# Mutating a nanobody against a Burkholderiales transcriptional regulator

Target, a transcriptional regulator from Burkholderiales: MDKLLRFLNALGKSERAAFCADCGTSEQYLRKAISVQQRLGADLCIKIDKASRGEILCEDLRPDIDWAYLRGPLFLGESVNPEASSDVGA

Starting nanobody (numbered sequentially, like the target): QVQLVESGGGLVQSGDSLRLSCTASGRGSPLPRMGWYRQAPGKRRELVADILLLGTTKYADSVKGRFTISRDNTKDTVYLQMNSLKPEDTAVYYCNAEALLTGIEYWGKGTQVTVSS

A model of the two together, with the target as the first chain:
């Protein structure tokens, strides 16, 4: 959540409004959620990840959710990470 | 309206270094994504590196370990430090930036980098 706060503060005013609208939320909602440490819904986390072009990851917002499992065979770097495919046993 | 102005290109020898700069003007805030593309004669334009608002970077495999992208949001400037240059790095290098609001892309006019062997 601190990364989301830094991101919001780094955006210019109009870019920030557009970012929040693209996520289907408001700046006021996000700043309140940060302030009270409210957990964001998974749908909103995905929208933030997409709208920030991956600068803010779902894992940054909700580390308690197993996002790697949801991503399927892509997680653990299937292309270059042989330890994940050899060790875990599917 | 945003204008991107590149500088720092030139003719160098293989193994030399160059530093490209690109400054955005006509804006009120940092652009969320800035980066560098290049196009060699007869080839398609390719991404070299980009950098996001908080400093997250991405590099083409062909330049990893040799090139470093950085940005100074107080000057709205992006830099490309190019080390260990090779003749295959010869291209026109274009600054590129993208706004979140509309996905509008901005392009510089390009700066020539020529690396002789």
């Amino acid at each position: 959540m601190d990364k989301l706060l830094r991101f919001l503060n780094a955006l210019g005013k109009s870019e920030r409004a557009a970012f929040c609208a693209d996520c289907g939320t408001s700046e006021q909602y996000l700043r309140k959620a940060i302030s009270v440490q409210q957990r964001l819904g998974a749908d909103l986390c995905i929208k933030i990840d997409k709208a920030s072009r991956g600068e803010i990851l779902c894992e940054d917002l909700r580390p308690d959710i197993d996002w790697a499992y949801l991503r399927g065979p892509l997680f653990l770097g299937e292309s270059v990470n042989p330890e994940a495919s050899s060790d875990v046993g599917a | 309206q945003v204008q991107l102005v590149e500088s720092g290109g030139g003719l160098v020898q293989s193994g030399d270094s160059l530093r490209l700069s690109c400054t955005a003007s006509g804006r009120g805030s940092p652009l969320p994504r800035m980066g560098w593309y290049r196009q060699a004669p007869g080839k398609r334009r390719e991404l070299v590196a980009d950098i996001l608002l908080l400093g997250t970077t991405k590099y083409a495999d062909s330049v990893k370990g040799r090139f470093t992208i950085s940005r100074d949001n107080t000057k709205d400037t992006v830099y490309l430090q190019m080390n260990s240059l090779k003749p295959e790095d010869t291209a026109v290098y274009y600054c590129n930036a993208e706004a979140l609001l509309t996905g509008i892309e901005y392009w510089g006019k390009g700066t020539q980098v020529t690396v002789s062997s």

Every structure and every statement about binding here came from prediction rather than measurement.

## Step 1: L53K and L54A

The mutations L53K and L54A replaced neighboring leucines in the binder's CDR2. L53 had rested on the target's F7, A10 and L11, and L54 on its K3, R6, F7 and E55, with both backbones hydrogen-bonded to E55. Relative to the starting design, the pair seemed to strongly disfavor complex formation and was dropped. No reliable pose emerged. A charge on a hydrophobic patch, a shortened side chain beside it, or both could have been responsible.

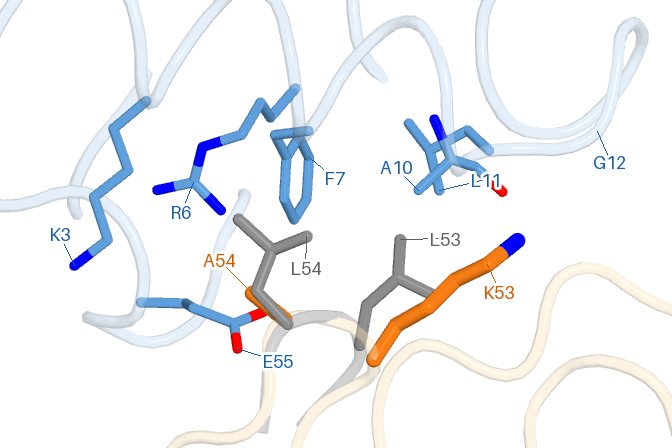
L53K and L54A overlaid on the earlier pose near target F7, A10, L11 and E55, with old side chains gray, new ones orange and target residues blue. In every panel, a dashed line is a polar contact in that particular model; a bond that most other predictions lack is treated as absent in the text.

## Step 2: S29D and P32A

In CDR1, S29 had grazed the target's G12, and P32 had leaned on its E15. With S29D and P32A, the nanobody was predicted to be a tighter binder, and it became the working design.

D29 made no lasting contact, while A32 met target R53. Binder P30 took over target E15, and binder L100 gained contact with target S52 and a backbone hydrogen bond to target R53. Meanwhile binder L53 left target L11, and binder G55 and T56 lost backbone bonds to target E55. Removing the proline may have let the loops resettle, although neither mutation was tested alone.

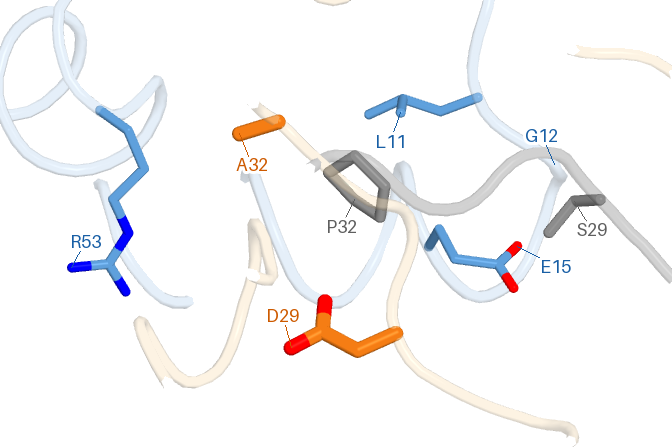
P32A and S29D with target L11, G12, E15 and R53.

## Step 3: T56K and L101I

T56K changed a CDR2 residue that only brushed target E55. L101I changed a CDR3 leucine that lay against target E15, A18 and F19 and made a backbone hydrogen bond to target R53. By the model's reckoning, the variant was a weaker binder than the working design, and it was set aside.

K56 merely skimmed target L57. I101 kept A18 and F19 but lost E15 and the hydrogen bond, so branching nearer the backbone may have fitted this helix surface less well.

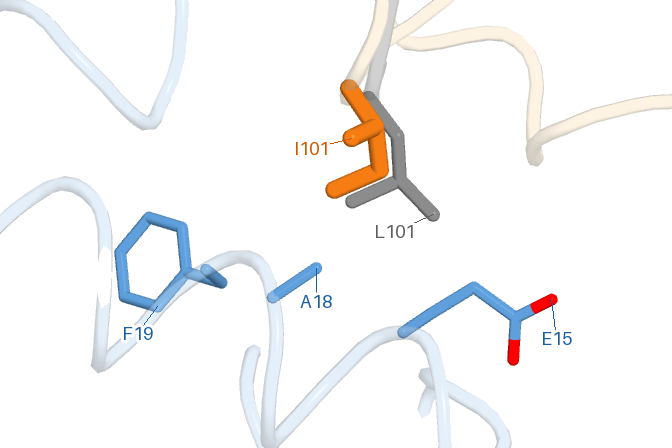
L101I near target E15, A18 and F19, with the old binder overlaid on the new pose.

## Step 4: G28H and L52M

G28 in CDR1 had lightly touched target E15, and L52 in CDR2 had rested on target E55. According to the prediction, G28H with L52M made the binder about as good at holding the target as before, and the working design stayed unchanged. H28 found no steady partner, while M52 touched target G54 as well as E55. Methionine apparently served as a comparable nonpolar cover for this loop.

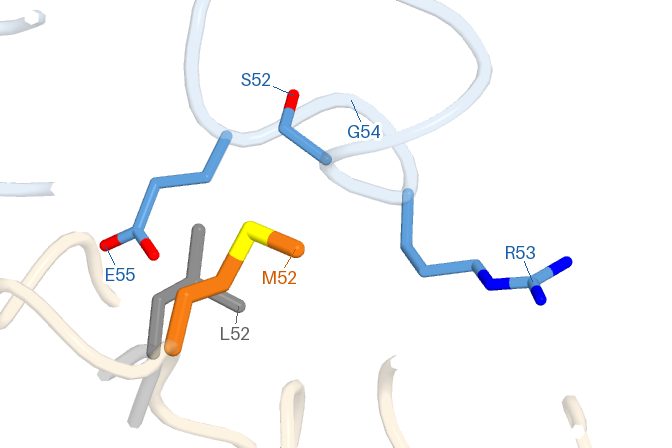
L52M beside target S52, R53, G54 and E55.

## Step 5: L52P and L101M

L52P replaced the binder leucine on target E55, and L101M the one on target E15, A18 and F19. With these mutations, the predicted interaction was severely undermined, and neither was kept. The model could not place the binder with confidence. Proline restricts the backbone and lacks an amide hydrogen, so it may have distorted CDR2, but M101 could also have contributed.

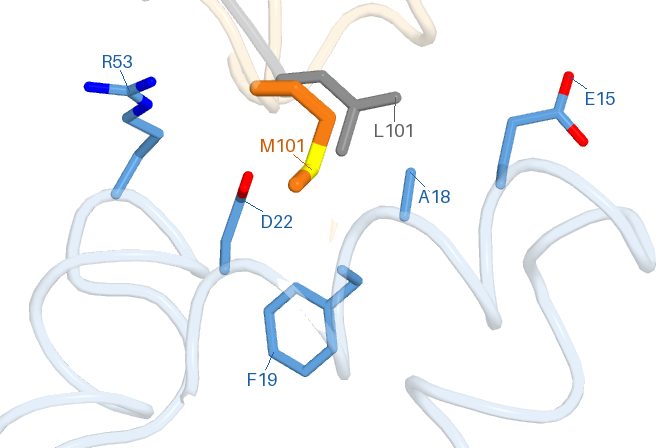
L101M overlaid on the earlier pose near target E15, A18, F19 and R53.

## Step 6: A32R and L54I

Binder A32 had touched target R53, while binder L54 had lain against target K3, R6, F7 and E55. The calculations indicated that A32R with L54I strongly disfavored complex formation, and the variant was discarded without a dependable pose. An arginine facing the target's arginine would invite repulsion, and isoleucine may have been the wrong shape for the leucine's site.

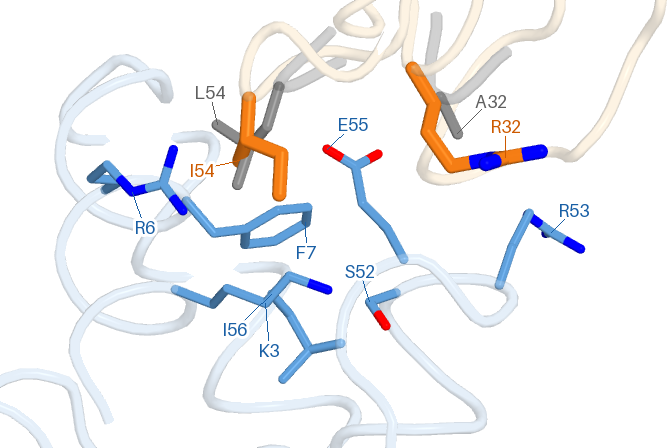
L54I and A32R with target K3, R6, F7, R53 and E55.

## Step 7: A32I and L52M

A32I enlarged the binder alanine on target R53, and L52M again replaced the leucine on target E55. Relative to the working design, the pair seemed to favor complex formation, and both were carried forward.

I32 reached target F7 and E55 as well as R53, while M52 stayed on E55. A larger hydrophobic group could plausibly bridge the aromatic ring and the aliphatic stems of the charged residues. Since L52M had made little difference alongside G28H, I32 was the likelier contributor, though it was not isolated.

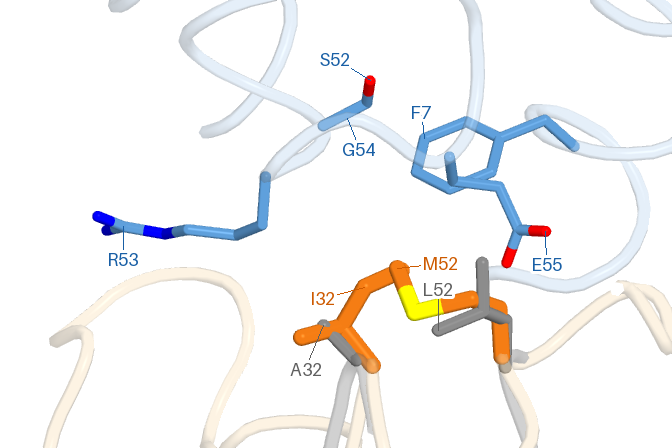
A32I and L52M with target F7, R53 and E55.

## Step 8: L53Y and E98M

Binder L53 now rested on target F7 and kept its backbone bond to target E55. E98 in CDR3, initially salt-bridged to target R53, by now hardly touched it. The variant carrying L53Y and E98M was predicted to be a tighter binder and became the working design.

Y53 lay against target A10 and hydrogen-bonded to its backbone, retaining the E55 bond. M98 settled against target R53. The tyrosine hydroxyl may have added a polar anchor, and methionine may have covered the arginine's stem better than a disengaged glutamate.

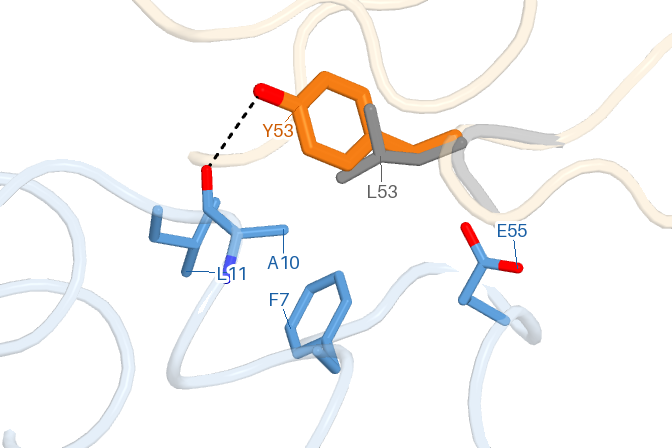
L53Y with target F7, A10, L11 and E55.

## Step 9: M98R and L100V

M98R and L100V both changed CDR3. M98 had lain on target R53, and L100 had contacted target F7, L11 and S52, with a backbone bond to R53. By the model's reckoning, this was a far weaker binder, and it was not retained. Its placement was uncertain. The new arginine could have repelled target R53, while valine may have been too short to fill the leucine's site.

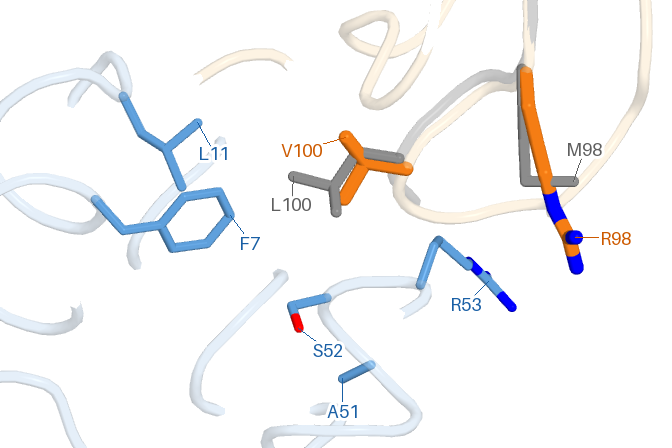
L100V and M98R overlaid on the earlier pose near target F7, L11, S52 and R53.

## Step 10: L100I and G103N

L100I altered the same binder leucine on target F7, L11 and S52, and G103N replaced a CDR3 glycine that grazed target R53. According to the prediction, the pair made the binder much worse at holding the target, so the working design stood. No trustworthy pose was found. Isoleucine preserves size, so its shape may have mattered, or the loop may have needed glycine's backbone freedom.

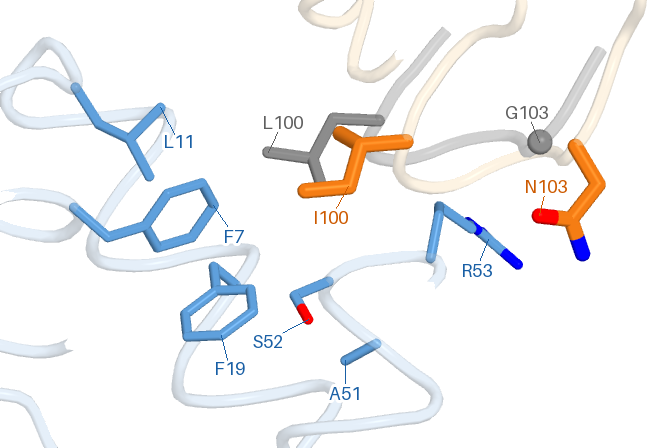
L100I and G103N overlaid on the earlier pose near target F7, L11, S52 and R53.

## Step 11: T56R and L101I

Binder T56 had skimmed target K3 and E55, and binder L101 still lay on target E15, A18 and F19. With T56R and L101I, the modelled interaction was undermined, and both were dropped.

R56 hydrogen-bonded to the backbone of target G54 but brought its positive charge close to target K3. I101 again lost E15, this time keeping its backbone bond to target R53, and binder P30 left target L11. As in step 3, a basic residue at 56 accompanied isoleucine at 101, so their effects could not be separated.

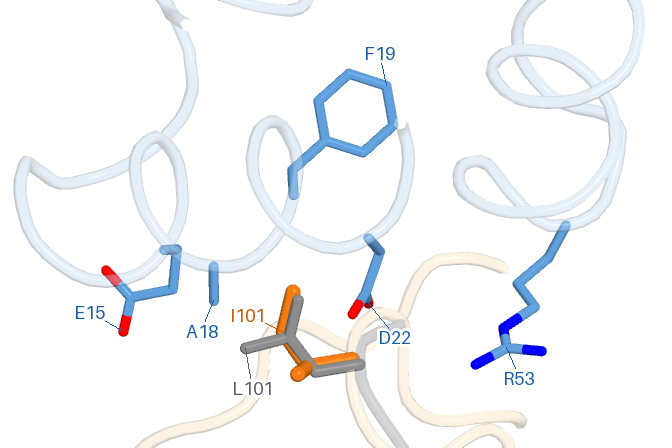
L101I with target E15, A18, F19 and R53.

## Step 12: I32V and M52R

Binder I32 had spanned target F7, R53 and E55, and binder M52 had covered E55. The calculations indicated that I32V with M52R strongly disfavored complex formation, and the pair was rejected.

V32 no longer reached F7. R52 stayed on E55 and hydrogen-bonded to the backbone of target G54, but binder Y53 lost its backbone bond to E55. The new bond apparently did not compensate for those losses.

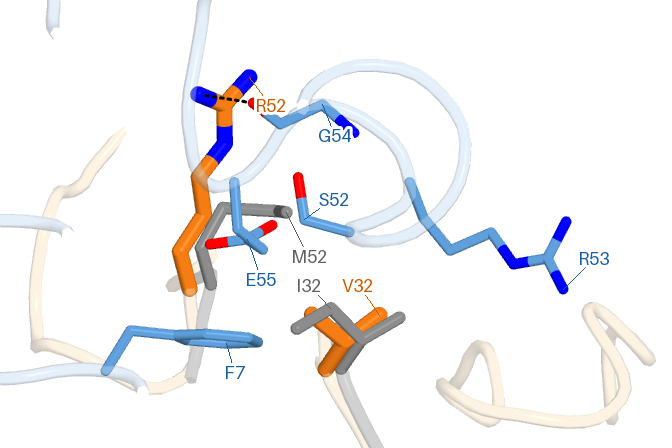
I32V and M52R with target F7, R53, G54 and E55.

## Step 13: I32A and Y53F

I32A trimmed the binder isoleucine on target F7, R53 and E55, while Y53F removed the hydroxyl from the tyrosine bonded to target A10. Relative to the working design, these mutations seemed to disfavor complex formation and were not kept.

A32 retained only R53. F53 contacted target F7, A10 and L11 and kept the backbone bond to E55, but lost the bond to A10. Wider hydrophobic contact at 53 seemingly could not offset the missing hydroxyl and smaller residue 32 together.

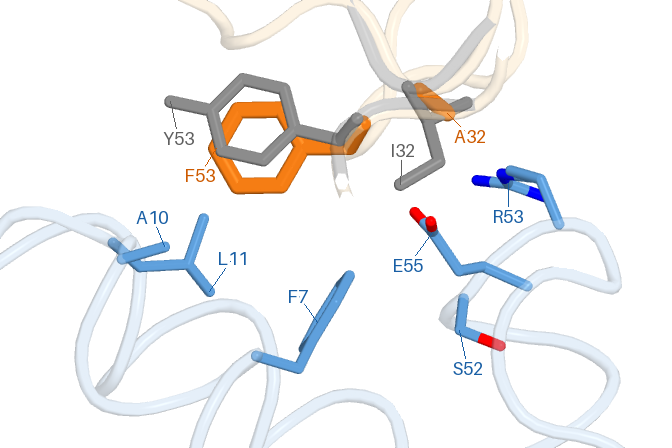
Y53F and I32A near target F7, A10, R53 and E55, with the old binder overlaid on the new pose.

## Step 14: L54F and L100V

Binder L54 had rested on target K3, F7 and E55, and binder L100 on target F7, L11 and S52. Carrying L54F and L100V, the nanobody was predicted to be a far looser binder, and the working design was retained. No convincing pose was obtained. Phenylalanine may have crowded its site, but L100V had also appeared in step 9 and might alone account for the loss.

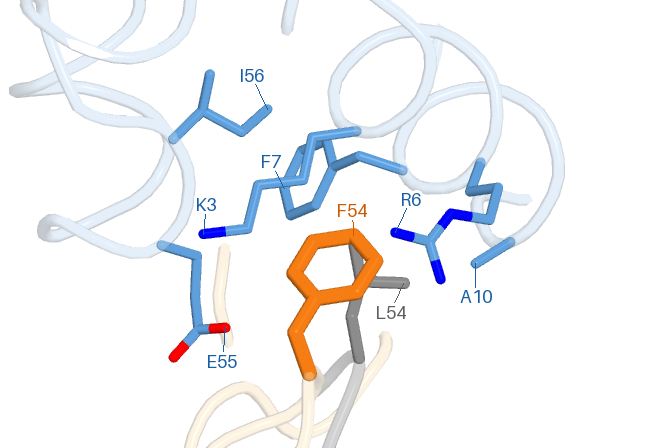
L54F with target K3, R6, F7 and E55.

## Step 15: Y53F and L100M

Y53F again changed the binder tyrosine bonded to target A10, now with L100M at the leucine on target F7, L11 and S52. By the model's reckoning, the variant was a much weaker binder, and it was discarded.

F53 again lacked the A10 hydrogen bond. M100 kept F7, L11 and the backbone bond to target R53, but exchanged S52 for target F19, while binder L101 lost both E15 and F19. The longer methionine may have displaced its neighbor.

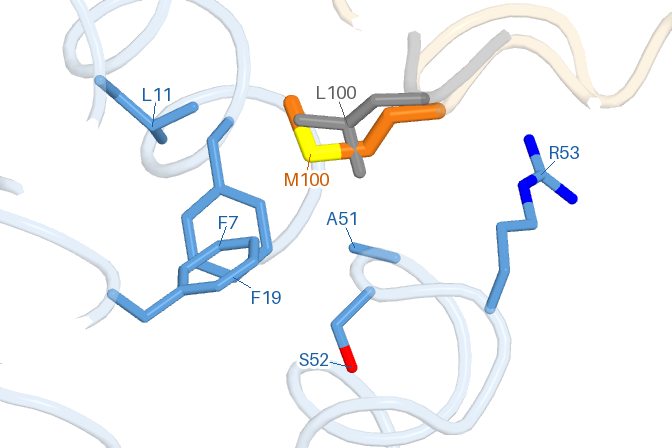
L100M with target F7, L11, F19, S52 and R53.

## Step 16: L54W and T56I

In CDR2, L54W replaced the leucine on target K3, F7 and E55, and T56I the threonine at the fringe of K3 and E55. According to the prediction, they made the binder far worse at holding the target, and neither was adopted. The pose was unresolved. Tryptophan may have been too bulky, though a cost from T56I could not be excluded.

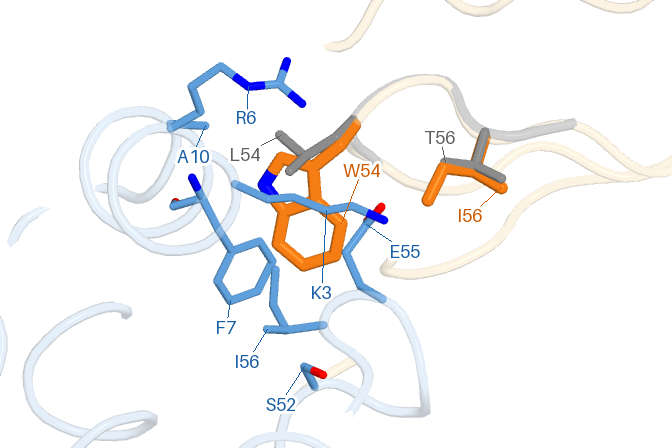
L54W and T56I overlaid on the earlier pose near target K3, R6, F7 and E55.

## The final design and what the target wants

The best design came from step 8 and carried S29D, P32I, L52M, L53Y and E98M. It was predicted to bind far better than the start, with a confidently modelled interface.

Final sequence: QVQLVESGGGLVQSGDSLRLSCTASGRGDPLIRMGWYRQAPGKRRELVADIMYLGTTKYADSVKGRFTISRDNTKDTVYLQMNSLKPEDTAVYYCNAMALLTGIEYWGKGTQVTVSS

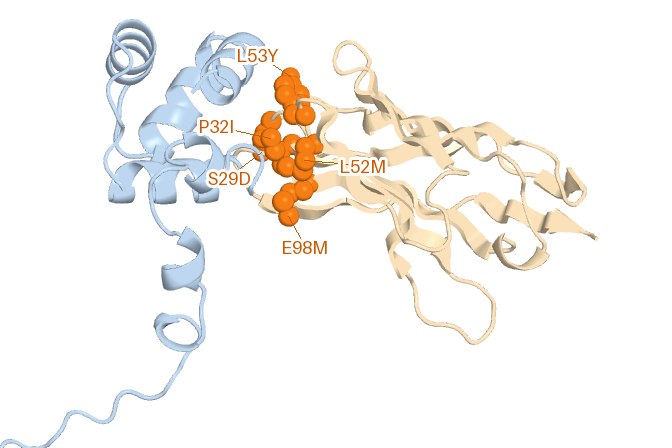
The whole final complex, with the target pale blue, the binder pale orange and side chains differing from the start as orange spheres.

The predictions favored closely fitted hydrophobic side chains around target F7, with binder I32, L54 and L100 all touching it. They also favored tyrosine at binder position 53, bonded to the backbone of target A10, and leucine at 101 against target E15, A18 and F19. Binder P30 covered target L11 and E15, and binder M52 and M98 supplied nonpolar contact with target E55 and R53, respectively. Backbone hydrogen bonds completed the interface, from binder 53 and 54 to target E55 and from binder 100 and 101 to target R53.

The predictions disfavored variants with a basic residue at binder position 32, 52, 53, 56 or 98, proline at 52, or a smaller residue in place of I32. Every variant replacing binder L54, L100 or L101 also fared worse, even when the replacement was conservative. Because mutations always came in pairs, these preferences remained inferences about individual positions.